# Design review: a nanobody against PatD

The starting design is a 116-residue nanobody (VHH) that sits across a mostly helical face of heterocyst frequency control protein PatD from Oscillatoriales. All structures and binding changes described here are computed, not measured.

Target sequence: MLTKEFHKAIAQFRQSLEKLQKTMVSDQSDVNQMTEAFGEVQTVFESRIMQLCDSDSQLQLQSYITETHKQMRLLGLDLRFLKASRHSATTRERLASMRDRISILIGYSTVVLDKTID

Starting design: QLQLVESGGGLVQAGGSLRLSCTASGSTFVMGWFRQGPGKEREFVAVIVISSGSTYYVDSVKGRFTISRDNAKNTLYLQMNSLKSEDTAVYYCAAKKGFSFDWGYWGKGTRVTVSS

Predicted structure:
């Protein structure tokens, strides 16, 4: 069962992911906007989620935090490769992979938020 | 090569205020303040995302500390109000030039001592 503080932190993190997702609409991809939005997502994760280490509800969240951290590192790599990409086909494949990863992250957060007292 | 220089540390009585400064020699993506108290590991205090201006704080300093930046001077500030003895630490300015989880650039630190 999540505390109110954990719930707020996870909701804020999901909101930042949704903002990042919006920068990736199929007909307008701006790498600078994506980079700024990802920086926000990463900062929220580090400052809010990773700071919640000291309560019993954190044990129930270890899988969420571990898997979310893994996906965040992979998304950062995707963005780095996207910024270095010079071919449109490679760029589109990378963008599709990134969109899928963002959807997974949103899904993780949604499942955790739905399992707990709102 | 990005250089970070802190200033503004000192001795202050509990309930008092201090303002820390950190001047960066070049552009940054994210800047923040960390602190290391006696016998403790270094801990996150506050962070600012340069492009958006968004700020985040560890819960123990919310409402008491304010992080800000002077865009023209490339200088980061930490205004610390209602200081407590638990705030005694060496405060470090840190920066990222990209979206790594690793903070790549650190100042040498400035000592803050809060007397009871």
């Amino acid at each position: 069962m999540l505390t109110k503080e954990f719930h707020k932190a996870i909701a804020q993190f999901r909101q930042s992911l949704e903002k990042l997702q919006k920068t990736m609409v199929s007909d307008q991809s701006d790498v600078n906007q994506m980079t700024e939005a990802f920086g926000e997502v990463q900062t929220v994760f580090e400052s809010r989620i990773m700071q919640l280490c000291d309560s019993d509800s954190q044990l129930q969240l270890q899988s969420y935090i571990t898997e979310t951290h893994k996906q965040m590192r992979l998304l950062g790599l995707d963005l780095r490769f996207l910024k270095a990409s010079r071919h449109s086909a490679t760029t589109r494949e990378r963008l599709a992979s990134m969109r899928d990863r963002i959807s997974i992250l949103i899904g993780y957060s949604t499942v955790v938020l739905d399992k707990t007292i709102d | 090569q990005l250089q970070l220089v802190e200033s503004g540390g000192g001795l202050v009585q509990a309930g008092g205020s201090l303002r820390l400064s950190c001047t960066a020699s070049g552009s940054t993506f994210v800047m923040g303040w960390f602190r290391q108290g006696p016998g403790k590991e270094r801990e996150f205090v506050a962070v600012i995302v340069i492009s958006s201006g968004s700020t985040y704080y560890v819960d123990s300093v919310k409402g008491r500390f304010t992080i800000s930046r002077d865009n023209a001077k490339n200088t980061l500030y930490l205004q610390m109000n209602s200081l407590k003895s638990e705030d005694t630490a060496v405060y470090y300015c840190a920066a990222k030039k990209g979206f790594s989880f690793d903070w790549g650039y650190w100042g040498k630190g400035t000592r803050v001592t809060v007397s009871s």

Numbering runs sequentially along each chain and follows no antibody scheme. Mutations are always in the binder, and each candidate is built from and compared with the incumbent, the best design so far.

In the binder's third loop, F99 lies against target T35, F38, G76, L79, R80 and K83, while F101 meets target Q42, F45, E46, H69, M72 and R73. Binder K96 forms a salt bridge with target E46. Around the second loop, binder S52, S54 and Y56 all hydrogen-bond to target E40.

## Candidate 1: F101W

With F101W, predicted binding is greatly reduced. The phenylalanine rests between the target stretches bearing F45 and M72, whereas the tryptophan variant cannot be placed reliably. The larger ring may be hard to fit in this sequence, but there are no new contacts to confirm that.

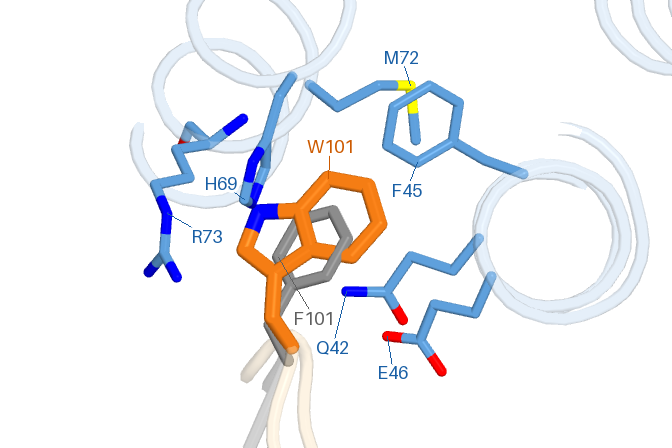
F101W is shown near target F45, M72 and R73, with the old side chain gray, the new one orange and target residues blue. In every panel, a dashed line is a polar contact in that particular model; the text follows the consensus of the predictions, so the two can differ.

## Candidate 2: S100Y

S100Y sends computed binding sharply down. The serine only grazes target Q42 and E46, and the tyrosine variant has no dependable docking arrangement. A bulky ring between binder F99 and F101 may disturb the loop that presents them.

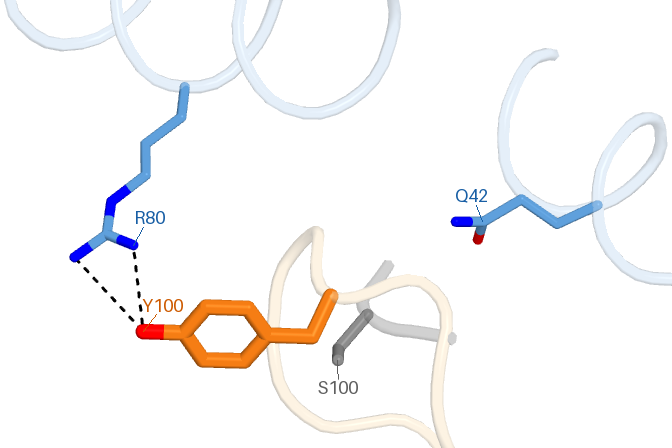
S100Y is shown beside target Q42 and R80.

## Candidate 3: Y56T

Y56T greatly reduces predicted binding, so the starting design remains the incumbent. The tyrosine hydrogen-bonds to target E40 and lies along T43, V44 and S47. Threonine keeps a hydroxyl but probably lacks the reach to do both jobs, and the binder's placement becomes uncertain.

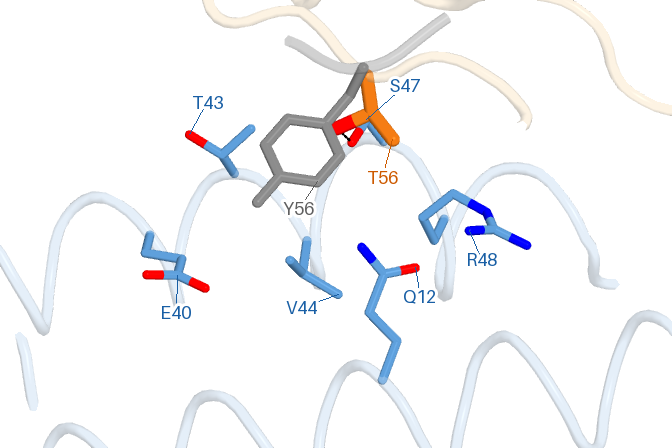
Y56T is shown with target E40, T43, V44 and S47.

## Candidate 4: F99P

Predicted binding is greatly improved by F99P, which becomes the incumbent. Proline keeps the contacts with target T35 and F38 but gives up G76, L79, R80, K83 and the backbone hydrogen bond to Q42. Binder F101 also loses target H69. These losses do not explain the gain. Proline may restrain the loop in a useful shape, though that is an inference.

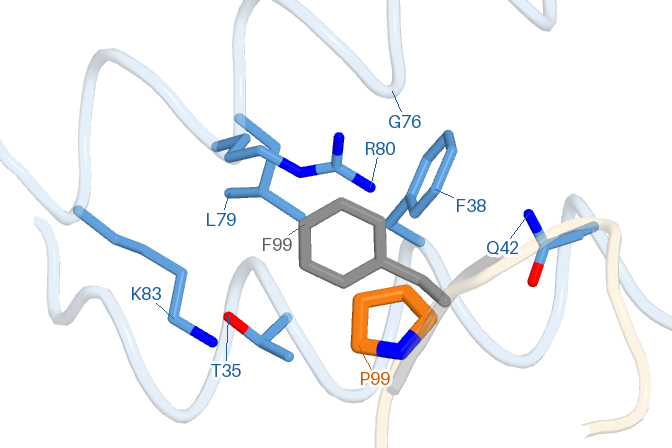
F99P is shown among target T35, F38, Q42, L79 and R80.

## Candidate 5: S51G

S51G leaves predicted binding essentially unchanged and is not carried forward. Removing the serine side chain nearly ends the contact with target E36. Elsewhere, binder D59 gains a salt bridge to target R48, and binder F101 regains target H69. Either these shifts offset the loss or the serine contributes little.

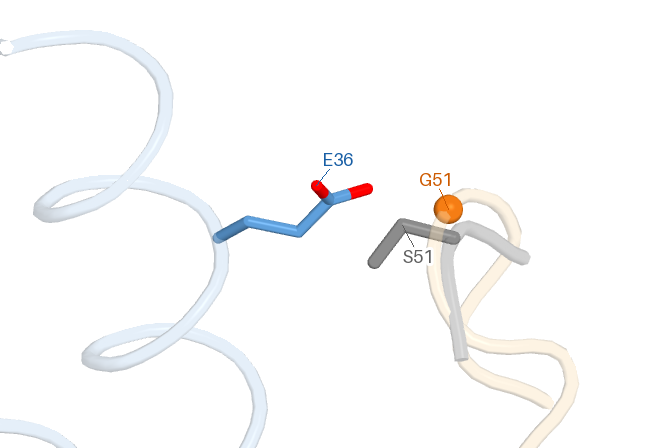
S51G is shown next to target E36.

## Candidate 6: Y56I

Computed binding goes far down with Y56I. In the incumbent, the tyrosine bonds to target E40 and touches T43, V44, S47 and R48. The isoleucine variant yields no trustworthy complex, suggesting that hydrophobic bulk alone cannot replace the ring and its hydroxyl.

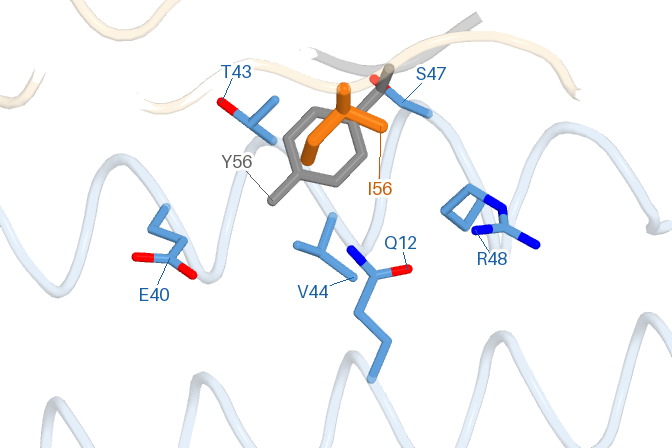
Y56I is shown with target E40, T43, V44, S47 and R48.

## Candidate 7: F101W

F101W, now made alongside binder P99, improves predicted binding and is kept. Tryptophan touches the same target residues as phenylalanine: Q42, F45, E46, M72 and R73. Its broader ring plausibly covers that patch more fully. The same mutation has the opposite effect in candidate 1, where the only difference is phenylalanine at binder position 99, so its value depends on the surrounding sequence.

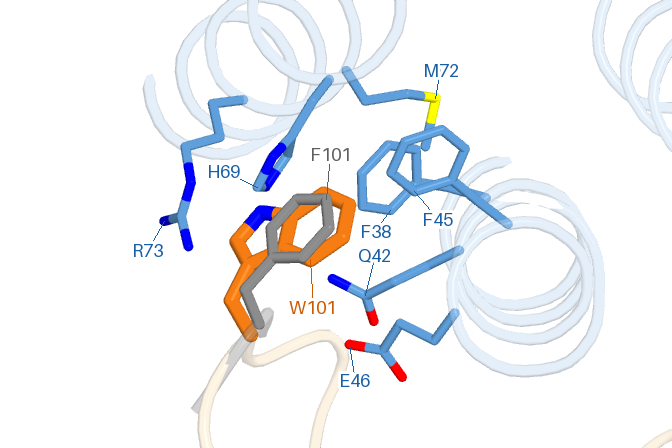
F101W is shown against target Q42, F45, E46, M72 and R73.

## Candidate 8: S54N, G98D and P99F

Together, S54N, G98D and P99F take computed binding up, and all three pass into the incumbent. Binder N54 keeps the hydrogen bond to target E40 and adds packing against it, and binder V49 now touches that glutamate too. Binder D98 forms a salt bridge with target R80, where glycine has no consistent partner. The restored F99 recovers target G76, L79, R80 and K83, along with the backbone hydrogen bond to Q42.

No single mutation can take the credit. However, this sequence differs from candidate 1 only by S54N and G98D, so one or both apparently allow binder F99 and W101 to work together.

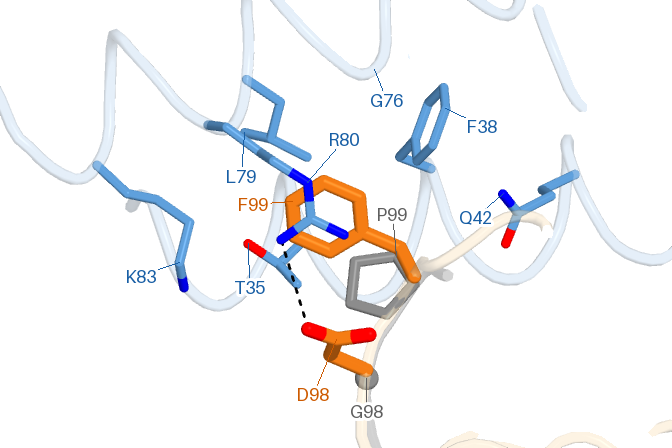
P99F and G98D are shown with target F38, Q42, L79, R80 and K83.

## Candidate 9: W101E

Predicted binding is reduced by W101E. Glutamate holds none of the tryptophan's contacts steadily, and the binder also loses the D98 bridge to target R80 and the V49 contact with target E40. A carboxylate seems a poor match for the nonpolar target F45 and M72 and the acidic E46, despite R73 nearby.

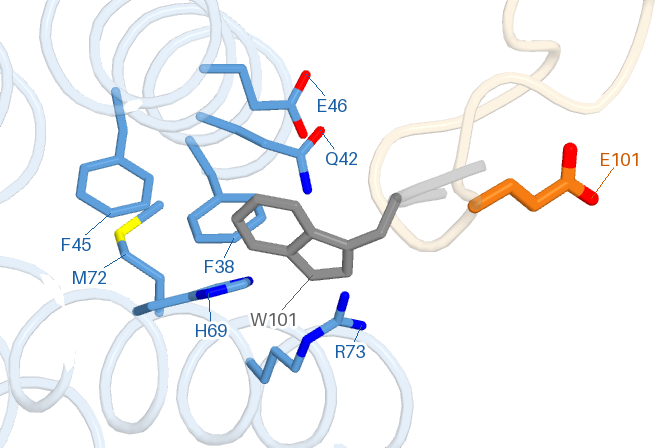
W101E is shown near target F45, E46, M72 and R73.

## Candidate 10: W101Q

W101Q brings computed binding down. Of the tryptophan's partners, glutamine retains only target R73, and binder V49 again leaves target E40. Since a neutral side chain also falls short, the missing ring surface probably matters beyond any effect of charge.

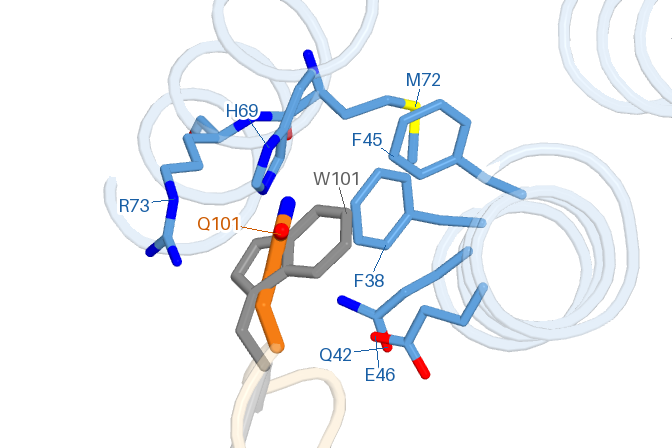
W101Q is shown with target Q42, F45, M72 and R73.

## Candidate 11: Y56R

With Y56R, predicted binding is strongly reduced. Arginine forms a salt bridge with target E40, hydrogen-bonds to T43 and still touches V44 and S47, though not Q12. Binder D102 even gains a bridge to target R73, and binder W101 reaches target F38. Against that, binder V49 and S52 lose their interactions with target E40, and binder S51 leaves target E36. The new charge pair may come at the expense of the second loop's fit.

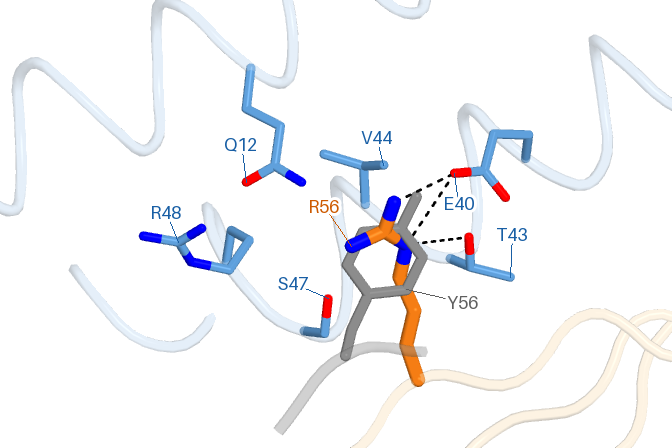
Y56R is shown beside target Q12, E40, T43, V44 and S47.

## Candidate 12: S51D, Y56N and D98N

The combination of S51D, Y56N and D98N drives computed binding far down. Binder D51 trades target E36 for a salt bridge with K83. Binder N56 touches target T43 and hydrogen-bonds to S47 but lacks the tyrosine's contacts with Q12, E40 and V44. Binder N98 loses the bridge to target R80.

The whole nanobody shifts, picking up some new packing but pulling its F29 off target T35 and G39. The damage cannot be assigned to any one mutation.

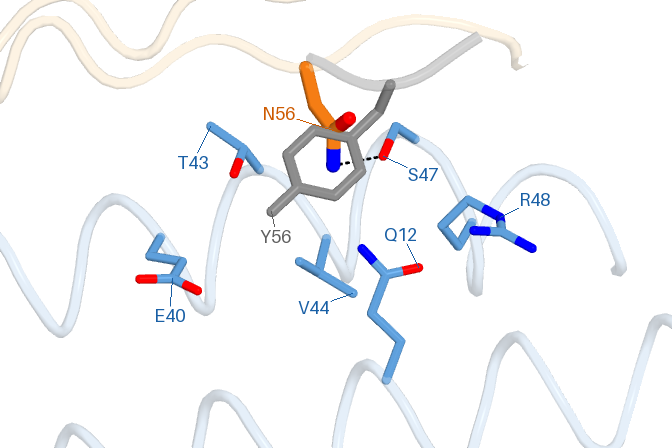
Y56N is shown with target E40, T43, V44 and S47.

## Candidate 13: V49F, F99V and W101F

V49F, F99V and W101F jointly leave predicted binding greatly reduced. Binder F49 reaches target E36 and G39 but leaves T43, while binder S52 switches its hydrogen bonding from target E40 to E36. Binder V99 keeps only target T35, F38 and L79, and binder F101 gains target H69 but loses Q42 and E46. Thinner packing by the third loop and a rearranged second loop are both plausible causes.

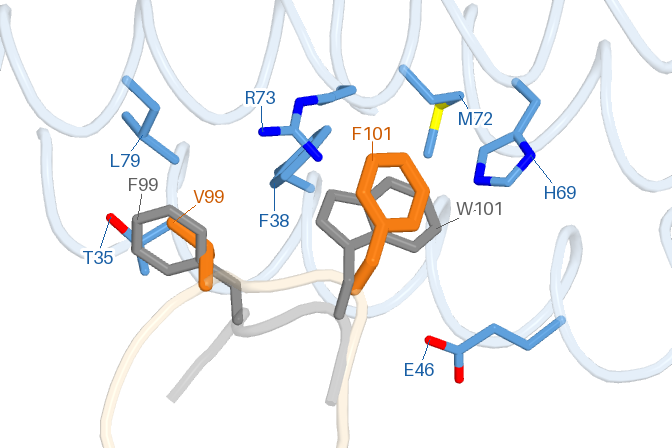
F99V and W101F are shown among target T35, F38, H69, M72, R73 and L79.

## Candidate 14: Y56A

Computed binding goes steeply down with Y56A. Alanine removes both the ring lying along target T43, V44 and S47 and the hydroxyl available to E40. No reliable placement emerges, consistent with the tyrosine serving as an anchor.

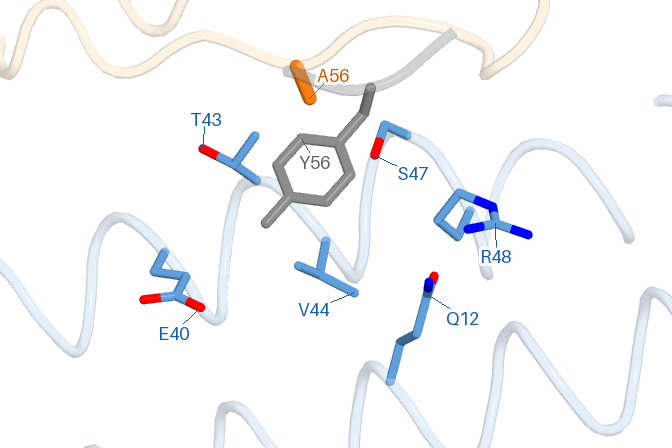
Y56A is shown near target E40, T43, V44 and S47.

## Candidate 15: D98W

D98W greatly reduces predicted binding. Tryptophan rests against target T35 and K83, but the salt bridge to R80 is gone, as is the backbone hydrogen bond between binder F99 and target Q42. The added packing apparently cannot pay for those polar interactions.

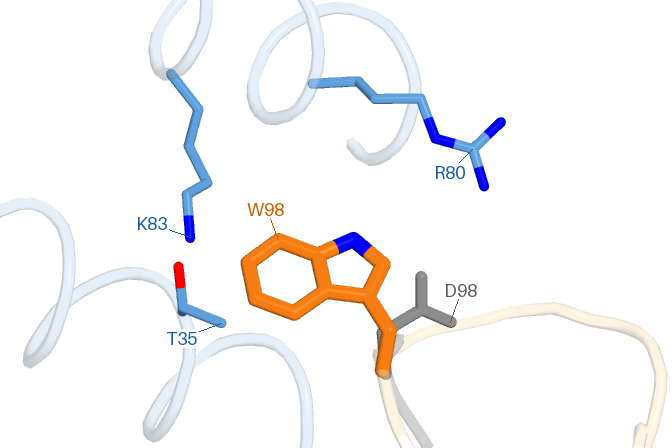
D98W is shown with target T35, R80 and K83.

## Candidate 16: N54K

Predicted binding is sharply reduced with N54K. Lysine replaces the hydrogen bond to target E40 with a salt bridge, but it also brings a positive charge close to target K19. Binder V49 and S52 lose their interactions with target E40, as in candidate 11. Repulsion and disruption of these neighbors may both contribute.

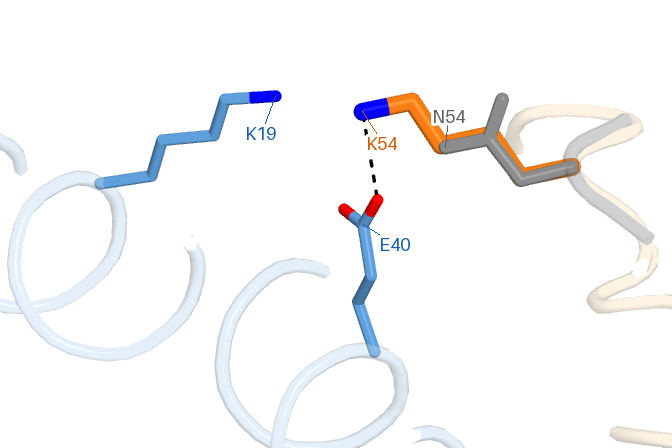
N54K is shown with target K19 and E40.

## Candidate 17: W101L

W101L takes computed binding far down, and the incumbent stands. The tryptophan spans target Q42, F45, E46, M72 and R73, while the leucine variant cannot be positioned with confidence. Hydrophobicity alone seems insufficient, although the contacts do not explain why leucine fares worse than glutamate or glutamine.

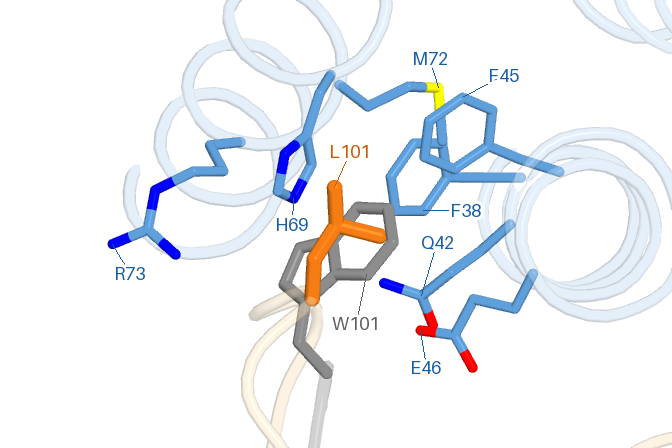
W101L is shown against target Q42, F45, E46, M72 and R73.

## The resulting design: S54N, G98D and F101W

The best design overall is candidate 8, which differs from the start by S54N, G98D and F101W. Its predicted binding is greatly improved over the starting design, and its interface is modelled with confidence.

Final design: QLQLVESGGGLVQAGGSLRLSCTASGSTFVMGWFRQGPGKEREFVAVIVISSGNTYYVDSVKGRFTISRDNAKNTLYLQMNSLKSEDTAVYYCAAKKDFSWDWGYWGKGTRVTVSS

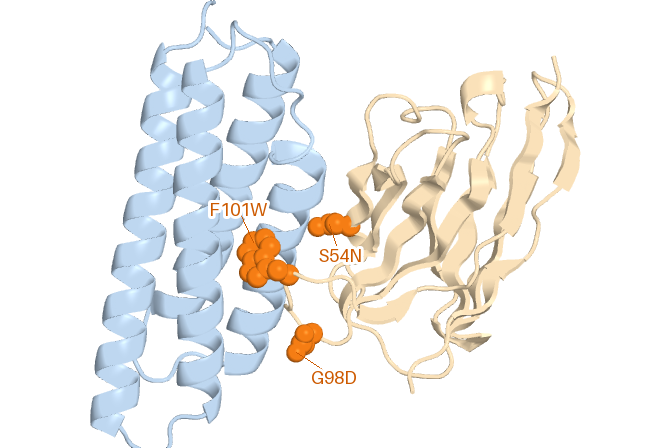
The whole final complex is shown with the target pale blue, the binder pale orange and the side chains changed by S54N, G98D and F101W as orange spheres.

## What PatD wants from a binder

The predictions favor aromatic anchors flanked by short polar side chains. The clearest preference is for tyrosine at binder position 56, lying along target T43, V44 and S47 while hydrogen-bonding to E40. Every candidate that replaces it has much lower computed binding. Beside it, serine at binder position 52 and asparagine or serine at 54 supply further hydrogen bonds to target E40.

In the third loop, the favored combination is D98 paired with target R80, F99 spread over target F38 and L79, and W101 covering target F45, M72 and R73. These positions are best judged together. Proline also serves at binder position 99, and tryptophan at 101 is favored only alongside that proline or the N54 and D98 pair.

The predictions argue against large aromatics at binder positions 98 and 100, nonaromatic replacements at 101, and long positive side chains at 54 or 56. Those positive residues do form salt bridges with target E40, but neighboring contacts are lost and predicted binding falls, so a new interaction should always be weighed against what it displaces.